User: The target is a DUF1488 family protein from Caballeronia.

Target sequence: MSADQRGVTFVLASKYGSVECTILRATLEACFWLPPNADDAKTLKIFHDGADRIQAIALRKLLAHPAARLELTTADFLRG

Starting nanobody, numbered sequentially like the target: QVQLVESGGGLVQAGDSLRLSCAASGRTFSNYAMGWFRQALGKEREFVAVIFWRTGYPYYTDSVKGRFTISRDNAKNTVYLQMNSLKPEDTAVYYCARTRSYDAVIIGAADYYSYWGQGTQVTVSS

Computed backbone of the complex, before any changes:
């Protein structure tokens, strides 16, 4: 699990296999209150604080759109 | 209740191999992950390797890929970590860890591992 300018990249493992996921920095800013100039340590802290929600949304997206890699955007965290 | 007991740690020289074992006892679930974290003196605990019990899929942190192999013995409820080409930077206390039954887990997030062993010391001298 690592943080960079794009966001946080992690591996989601499930009974359907594993997938490499990236939650975008913009998603963390909009949905998890990440400050715009946060360093990697702060970004990982925000990710860990929201990990249960991130996991649930990533699994839902994987089930709906199976892929080798997933990107988690603000749209994935919106409700109708 | 699940109890995890590690064994196989020790003092070795750089380039040597070592095999860690972790035996699980107690309640068994069909869909869990089990593996290894390590903590060097003065550092945060870090993910090393994990294997999904049902599928046998392994995952490794980058620094151990190609050198370490995680495997399982389903009949013995035991996971193994074969550590080859050991380096001084592999020196750490190695902790066995296991998740509860889940649909999914973020592999490097220690909060998803509910069961932990007491640790076994691996020391690699140059």
């Amino acid at each position: 699990m690592s943080a960079d300018q794009r966001g946080v990249t992690f591996v989601l493992a499930s009974k359907y296999g594993s997938v490499e996921c990236t939650i975008l920095r913009a998603t963390l800013e909009a949905c998890f209150w990440l400050p715009p100039n946060a360093d990697d340590a702060k970004t990982l802290k925000i990710f860990h604080d929201g990990a249960d929600r991130i996991q649930a949304i990533a699994l839902r997206k994987l089930l709906a759109h199976p892929a080798a890699r997933l990107e988690l955007t603000t749209a994935d965290f919106l409700r109708g | 209740q699940v109890q995890l007991v590690e064994s196989g740690g020790g003092l070795v020289q750089a380039g040597d191999s070592l095999r860690l074992s972790c035996a699980a006892s107690g309640r068994t679930f069909s869909n869990y992950a089990m593996g290894w974290f390590r903590q060097a003196l003065g550092k945060e605990r870090e993910f090393v390797a994990v294997i999904f019990w049902r599928t046998g899929y392994p995952y490794y942190t980058d620094s151990v890929k190609g050198r370490f192999t995680i495997s399982r013995d389903n009949a013995k409820n035991t996971v193994y970590l074969q550590m080859n080409s050991l380096k001084p930077e592999d020196t750490a206390v190695y902790y066995c860890a296991r998740t509860r039954s889940y649909d999914a887990v973020i592999i490097g997030a220690a909060d998803y591992y509910s069961y932990w062993g007491q640790g076994t010391q691996v020391t690699v001298s140059s």

Expert: All structures and binding outcomes here are computed, not measured.

User: Does Y59H in the binder's CDR2 make it stick better?

Expert: Yes, it is predicted to improve binding. Y59 lies against target V11 and S18. The smaller histidine gives up V11 but hydrogen-bonds to S18, which may suit that polar side chain. Binder Y57 also gains contact with target G17. This mutant becomes the reference.

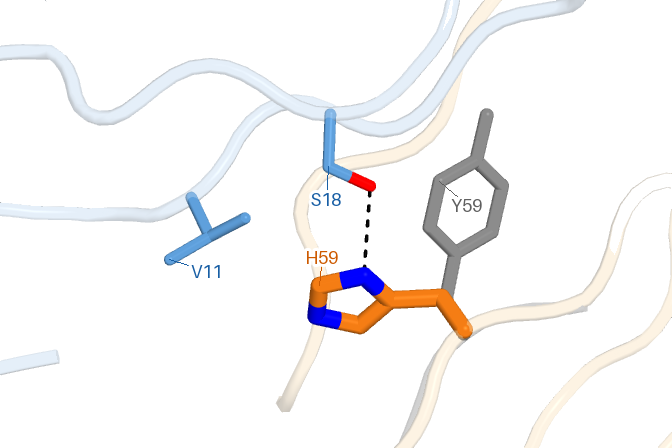
Y59H near target V11 and S18, with the old side chain gray, the new orange and target residues blue. Each close-up shows one of several predicted models, with close polar atoms joined by dashes; the discussion ignores those that don't recur across predictions.

User: Is V105N, in CDR3, predicted to bind more strongly?

Expert: No, it appears to bind far more weakly. V105 makes a backbone hydrogen bond with target A13, while the mutant has no reliable pose. Valine favors an extended backbone, so asparagine may undermine this strand-like pairing.

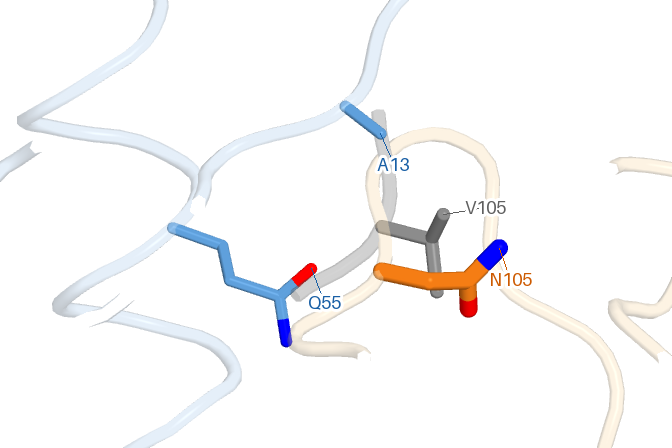
V105N near target A13 and Q55.

User: Would T55W in CDR2 be a gain or a loss?

Expert: A predicted loss. T55 rests against target K15. With tryptophan the binder cannot be placed confidently, so the cause is unclear.

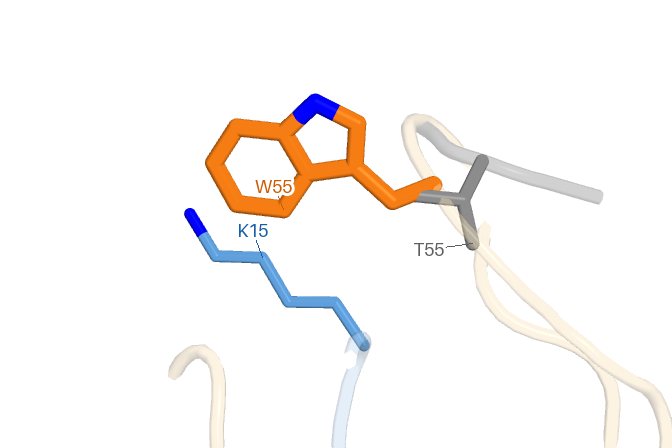
T55W near target K15, overlaid on the reference pose.

User: Does T55W together with Y112L in CDR3 help?

Expert: Yes, modelled binding improves. W55 now covers target S14 as well as K15. L112 replaces tyrosine's hydrogen bond to the target A51 backbone with packing across helix residues A51, D52 and Q55. Binder R100 gains a salt bridge to target D52, and binder I106 reaches target I54 and Q55's hydrogen-bonding group. Since T55W alone loses, its effect seems to depend on position 112. Both edits enter the reference.

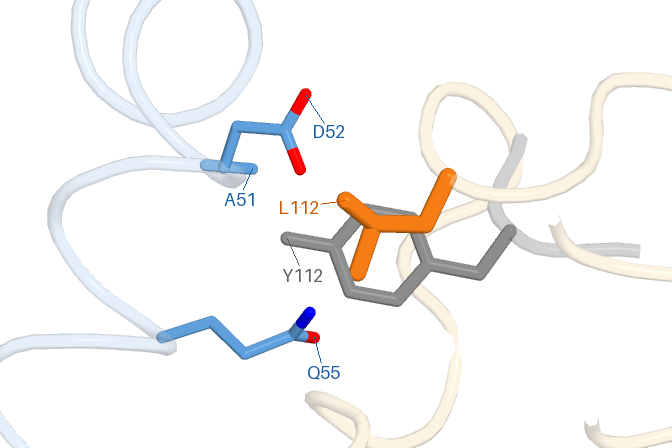
Y112L near target A51, D52 and Q55.

User: Is the CDR3 mutant with Y102R and I107V predicted to bind more strongly?

Expert: Yes, it appears to. R102 loses tyrosine's hydrogen bond to target D52 and finds no lasting partner. V107 keeps the backbone bond and packing with target V11 but no longer reaches A13. These contacts don't explain the gain, and neither edit can be credited alone. This is the new reference.

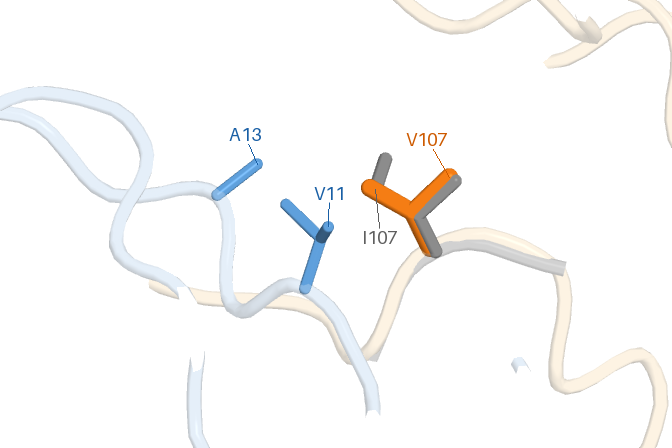
I107V near target V11 and A13.

User: Would W55T with I106Y be a gain or a loss?

Expert: A large predicted loss, with no dependable pose. Binder I106 nestles among target F10, F47, I54 and Q55, a mostly hydrophobic site that tyrosine may overfill. Removing W55 from target S14 and K15 could also contribute.

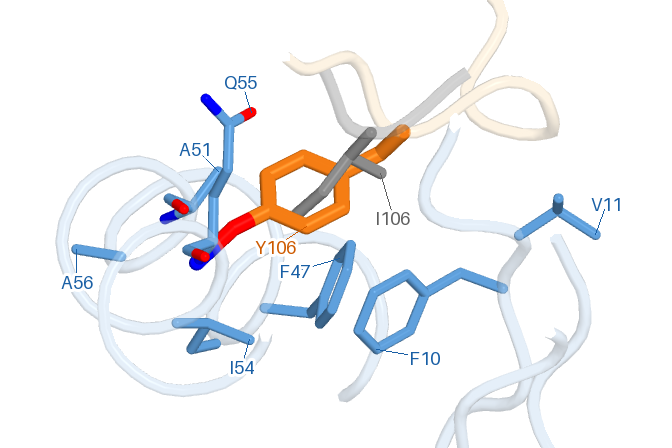
I106Y near target F10, F47, I54 and Q55.

User: Does V107W make the binder stick better?

Expert: No, predicted binding is much worse. Tryptophan keeps valine's backbone bond and packing with target V11. Binder I106 loses target I54, while binder H59 gains target G17. The bulky ring may shift the loop, though such small changes hardly explain the drop.

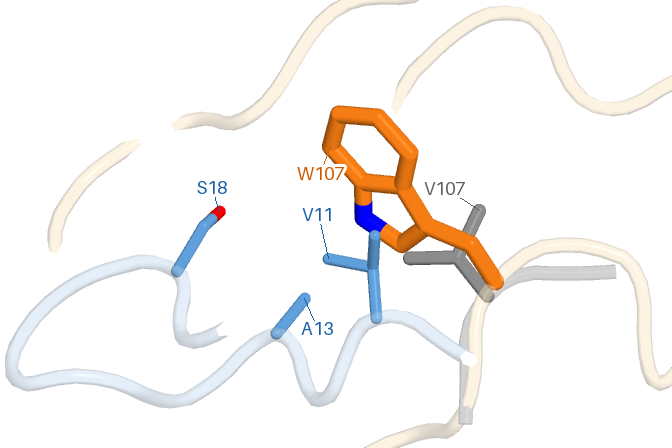
V107W near target V11, A13 and S18.

User: Is the CDR2 mutant with F52W and H59I predicted to bind more strongly?

Expert: No, it appears weaker. Binder position 52 moves from target A13 to S14 and K15. I59 takes over A13, whereas H59 only grazes target V11 and S18 in the reference. A new salt bridge from binder D103 to target K15 evidently doesn't compensate.

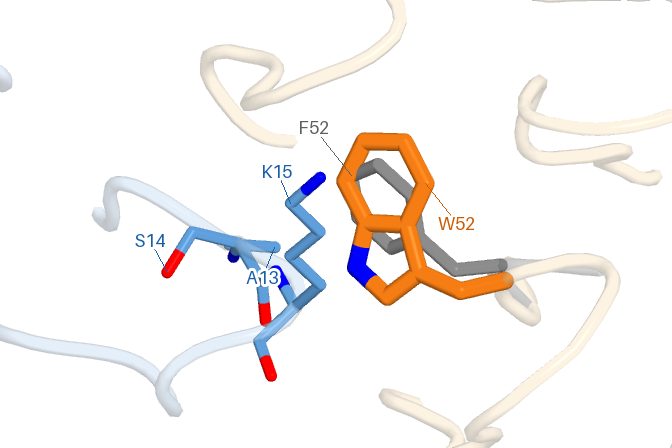
F52W near target A13, S14 and K15.

User: Would L112S be a gain or a loss?

Expert: A loss, by prediction. Serine trades leucine's packing on target A51, D52 and Q55 for a hydrogen bond to Q55, and binder I106 slips from target I54 to A51. Covering this helix face seems worth more than the polar bond.

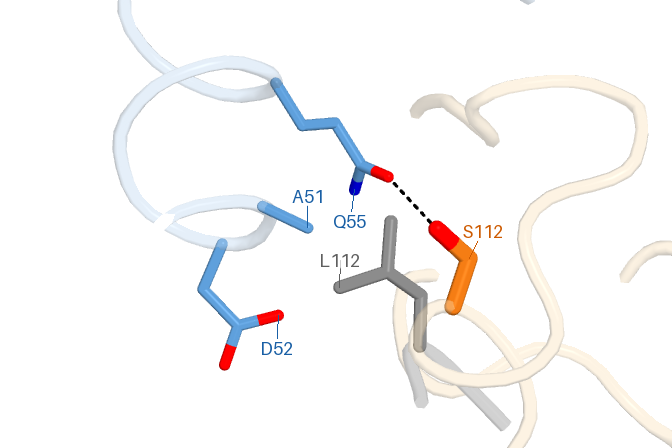
L112S near target A51, D52 and Q55.

User: Does W55D with A104S in CDR3 improve binding?

Expert: No, it is expected to worsen it. D55 gives up tryptophan's hold on target S14 and K15. S104 still sits against target L12, S14 and L59, but loses alanine's backbone bond to Q55 and puts a hydroxyl beside two leucines. Either edit could be responsible.

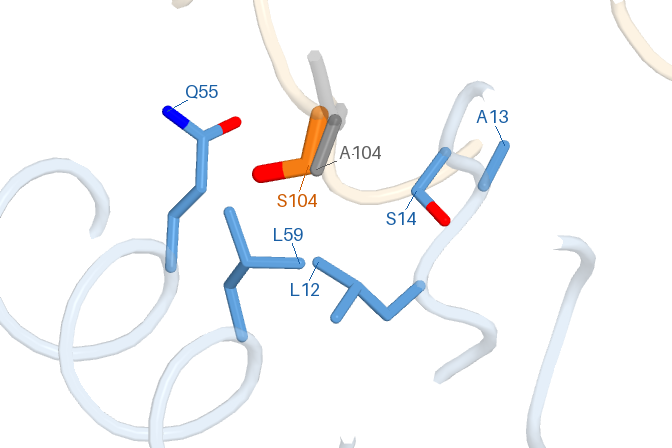
A104S near target L12, S14, Q55 and L59.

User: Is the CDR3 mutant with D103L and V105G predicted to bind more strongly?

Expert: No, it appears far weaker, and its placement is uncertain. D103 only brushes target A13, S14 and K15, while V105 pairs with the A13 backbone. Flexible glycine may loosen that pairing, although losing the acid near K15 could matter too.

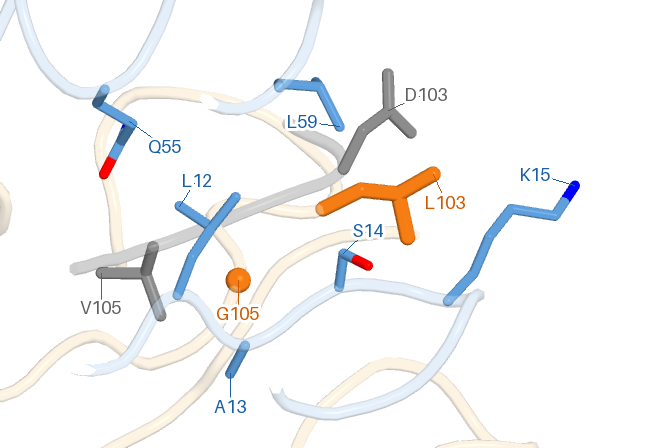
D103L and V105G near target A13, S14 and K15, overlaid on the reference pose.

User: Would A104I with V107R be a gain or a loss?

Expert: A large computed loss, in a different pose. I104 leaves alanine's spot by target L12, S14 and L59 for F10, F47 and Q55, where binder I106 normally sits. R107 abandons target V11 for a salt bridge with E20. The original arrangement may not accommodate one or both larger side chains.

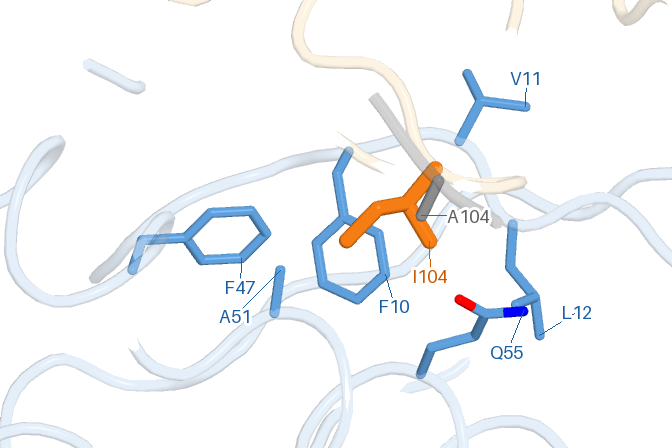
A104I near target F10, F47 and Q55, with the reference overlaid on the new pose.

User: Does G108Y with L112I, both in CDR3, make it stick better?

Expert: No, modelled binding is far worse, and no trustworthy pose emerges. G108 merely skims target M1, while L112 covers target A51, D52 and Q55. The loop may need glycine's flexibility or leucine's shape; this pair cannot distinguish them.

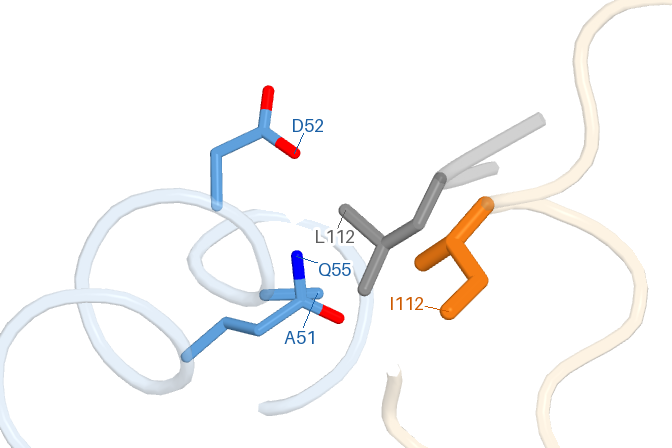
L112I near target A51, D52 and Q55.

User: Is the mutant with V107L and L112H predicted to bind more strongly?

Expert: No, it appears much weaker. L107 keeps valine's contacts with target V11 and adds A13, and H112 adds hydrogen bonds to target D52 and Q55. However, binder W55 and A104 lose target S14, and binder I106 loses target I54. The new bonds may come at the expense of fit elsewhere.

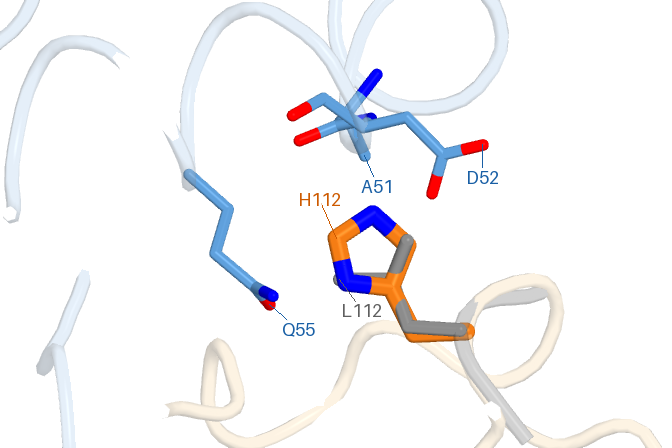
L112H near target A51, D52 and Q55.

User: Would H59M with L112Q be a gain or a loss?

Expert: A predicted loss. M59, like histidine, makes only glancing contact with the target. Q112 hydrogen-bonds to target A51 and D52 but stops packing against D52. Binder W55 loses target S14, and binder I106 loses its backbone bond to target Q55. Again a polar residue at 112 accompanies a decline, though M59 may share the blame.

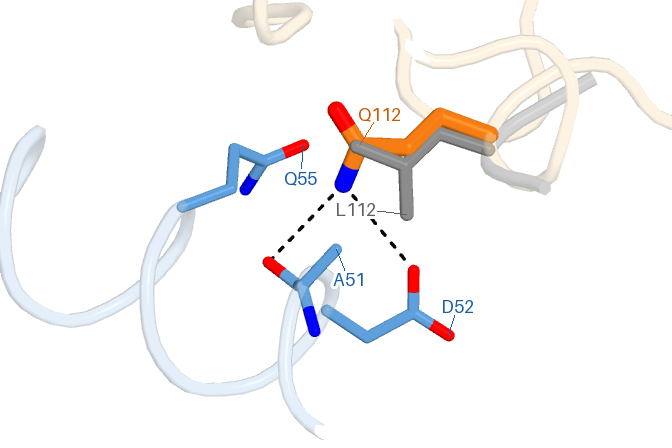
L112Q near target A51, D52 and Q55.

User: Does I106K with V107A help the binder?

Expert: No, predicted binding falls sharply, leaving no convincing pose. Lysine would bring a charge to isoleucine's place beside target F10, F47 and I54, and alanine offers less surface than valine to target V11. Both are plausible causes.

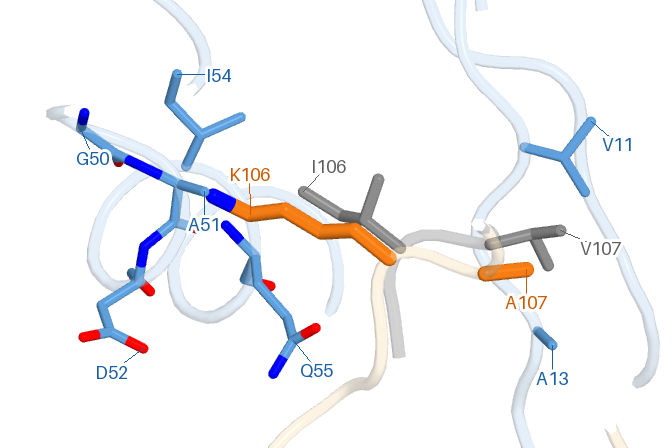
I106K and V107A near target V11, I54 and Q55, overlaid on the reference pose.

User: Is the mutant with H59Y and R102Y predicted to bind more strongly?

Expert: No, it appears weaker with these starting residues restored. Y59 packs against target V11, which histidine hardly reaches, and neither residue at binder position 102 holds a steady contact. The contacts don't account for the loss.

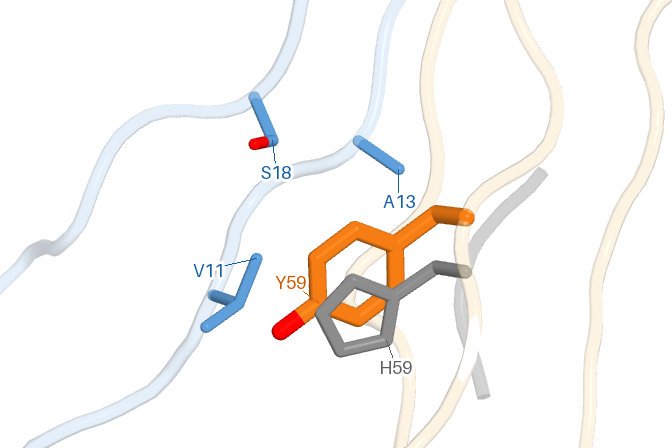
H59Y near target V11, A13 and S18.

User: Would F52Y with V107K be a gain or a loss?

Expert: A large predicted loss, without a credible pose. Binder F52 and V107 lie against target A13 and V11, respectively. Adding a hydroxyl and a charge probably suits this nonpolar patch poorly, though their effects aren't separable.

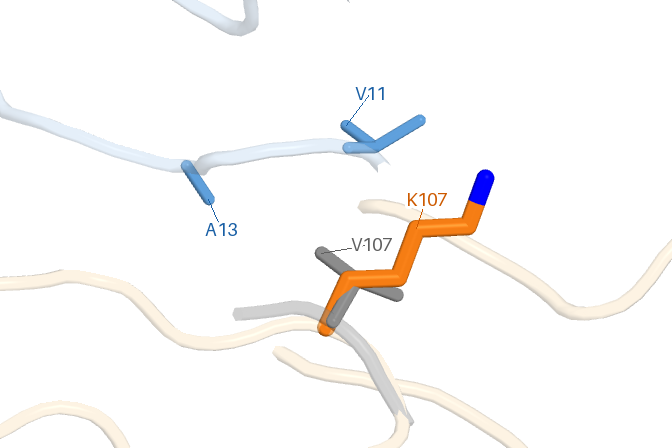
V107K near target V11 and A13, overlaid on the reference pose.

User: Which design is best overall, and what does this target want?

Expert: The best carries T55W, Y59H, Y102R, I107V and Y112L. It is predicted to bind far better than the start, with a confidently modelled interface.

Final sequence: QVQLVESGGGLVQAGDSLRLSCAASGRTFSNYAMGWFRQALGKEREFVAVIFWRWGYPHYTDSVKGRFTISRDNAKNTVYLQMNSLKPEDTAVYYCARTRSRDAVIVGAADLYSYWGQGTQVTVSS

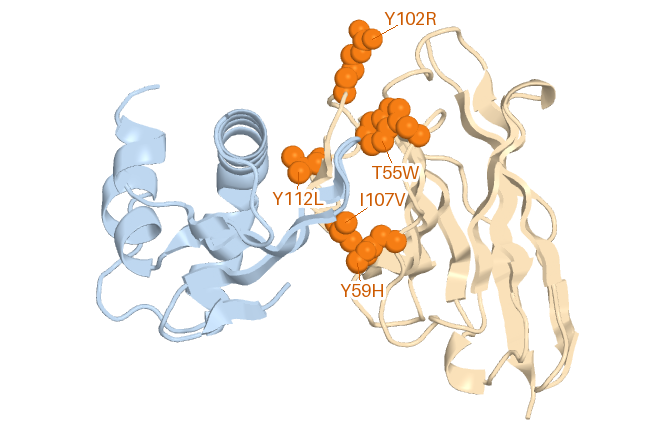
The final complex, target pale blue and binder pale orange, with changed side chains as orange spheres.

The predictions favor a CDR3 that pairs with the target's strand and packs against its helix. On the binder, that means compact, branched V105 and V107 making backbone bonds to target A13 and V11, small A104 beside target L12 and L59, and aliphatic I106 among target F10, F47 and I54. Binder L112 covers target A51, D52 and Q55, and binder R100 supplies a positive charge for D52.

In CDR2, they favor aromatic F52 on target A13 and, alongside L112, W55 over target S14 and K15. Binder H59 is preferred to tyrosine despite its light final contact.

They disfavor asparagine at binder position 105, tryptophan at 107 and serine at 112. Less certainly, because the evidence comes from paired edits, they argue against bulk at 104, aromatic or charged side chains at 106, charge at 107, and other polar replacements at 112.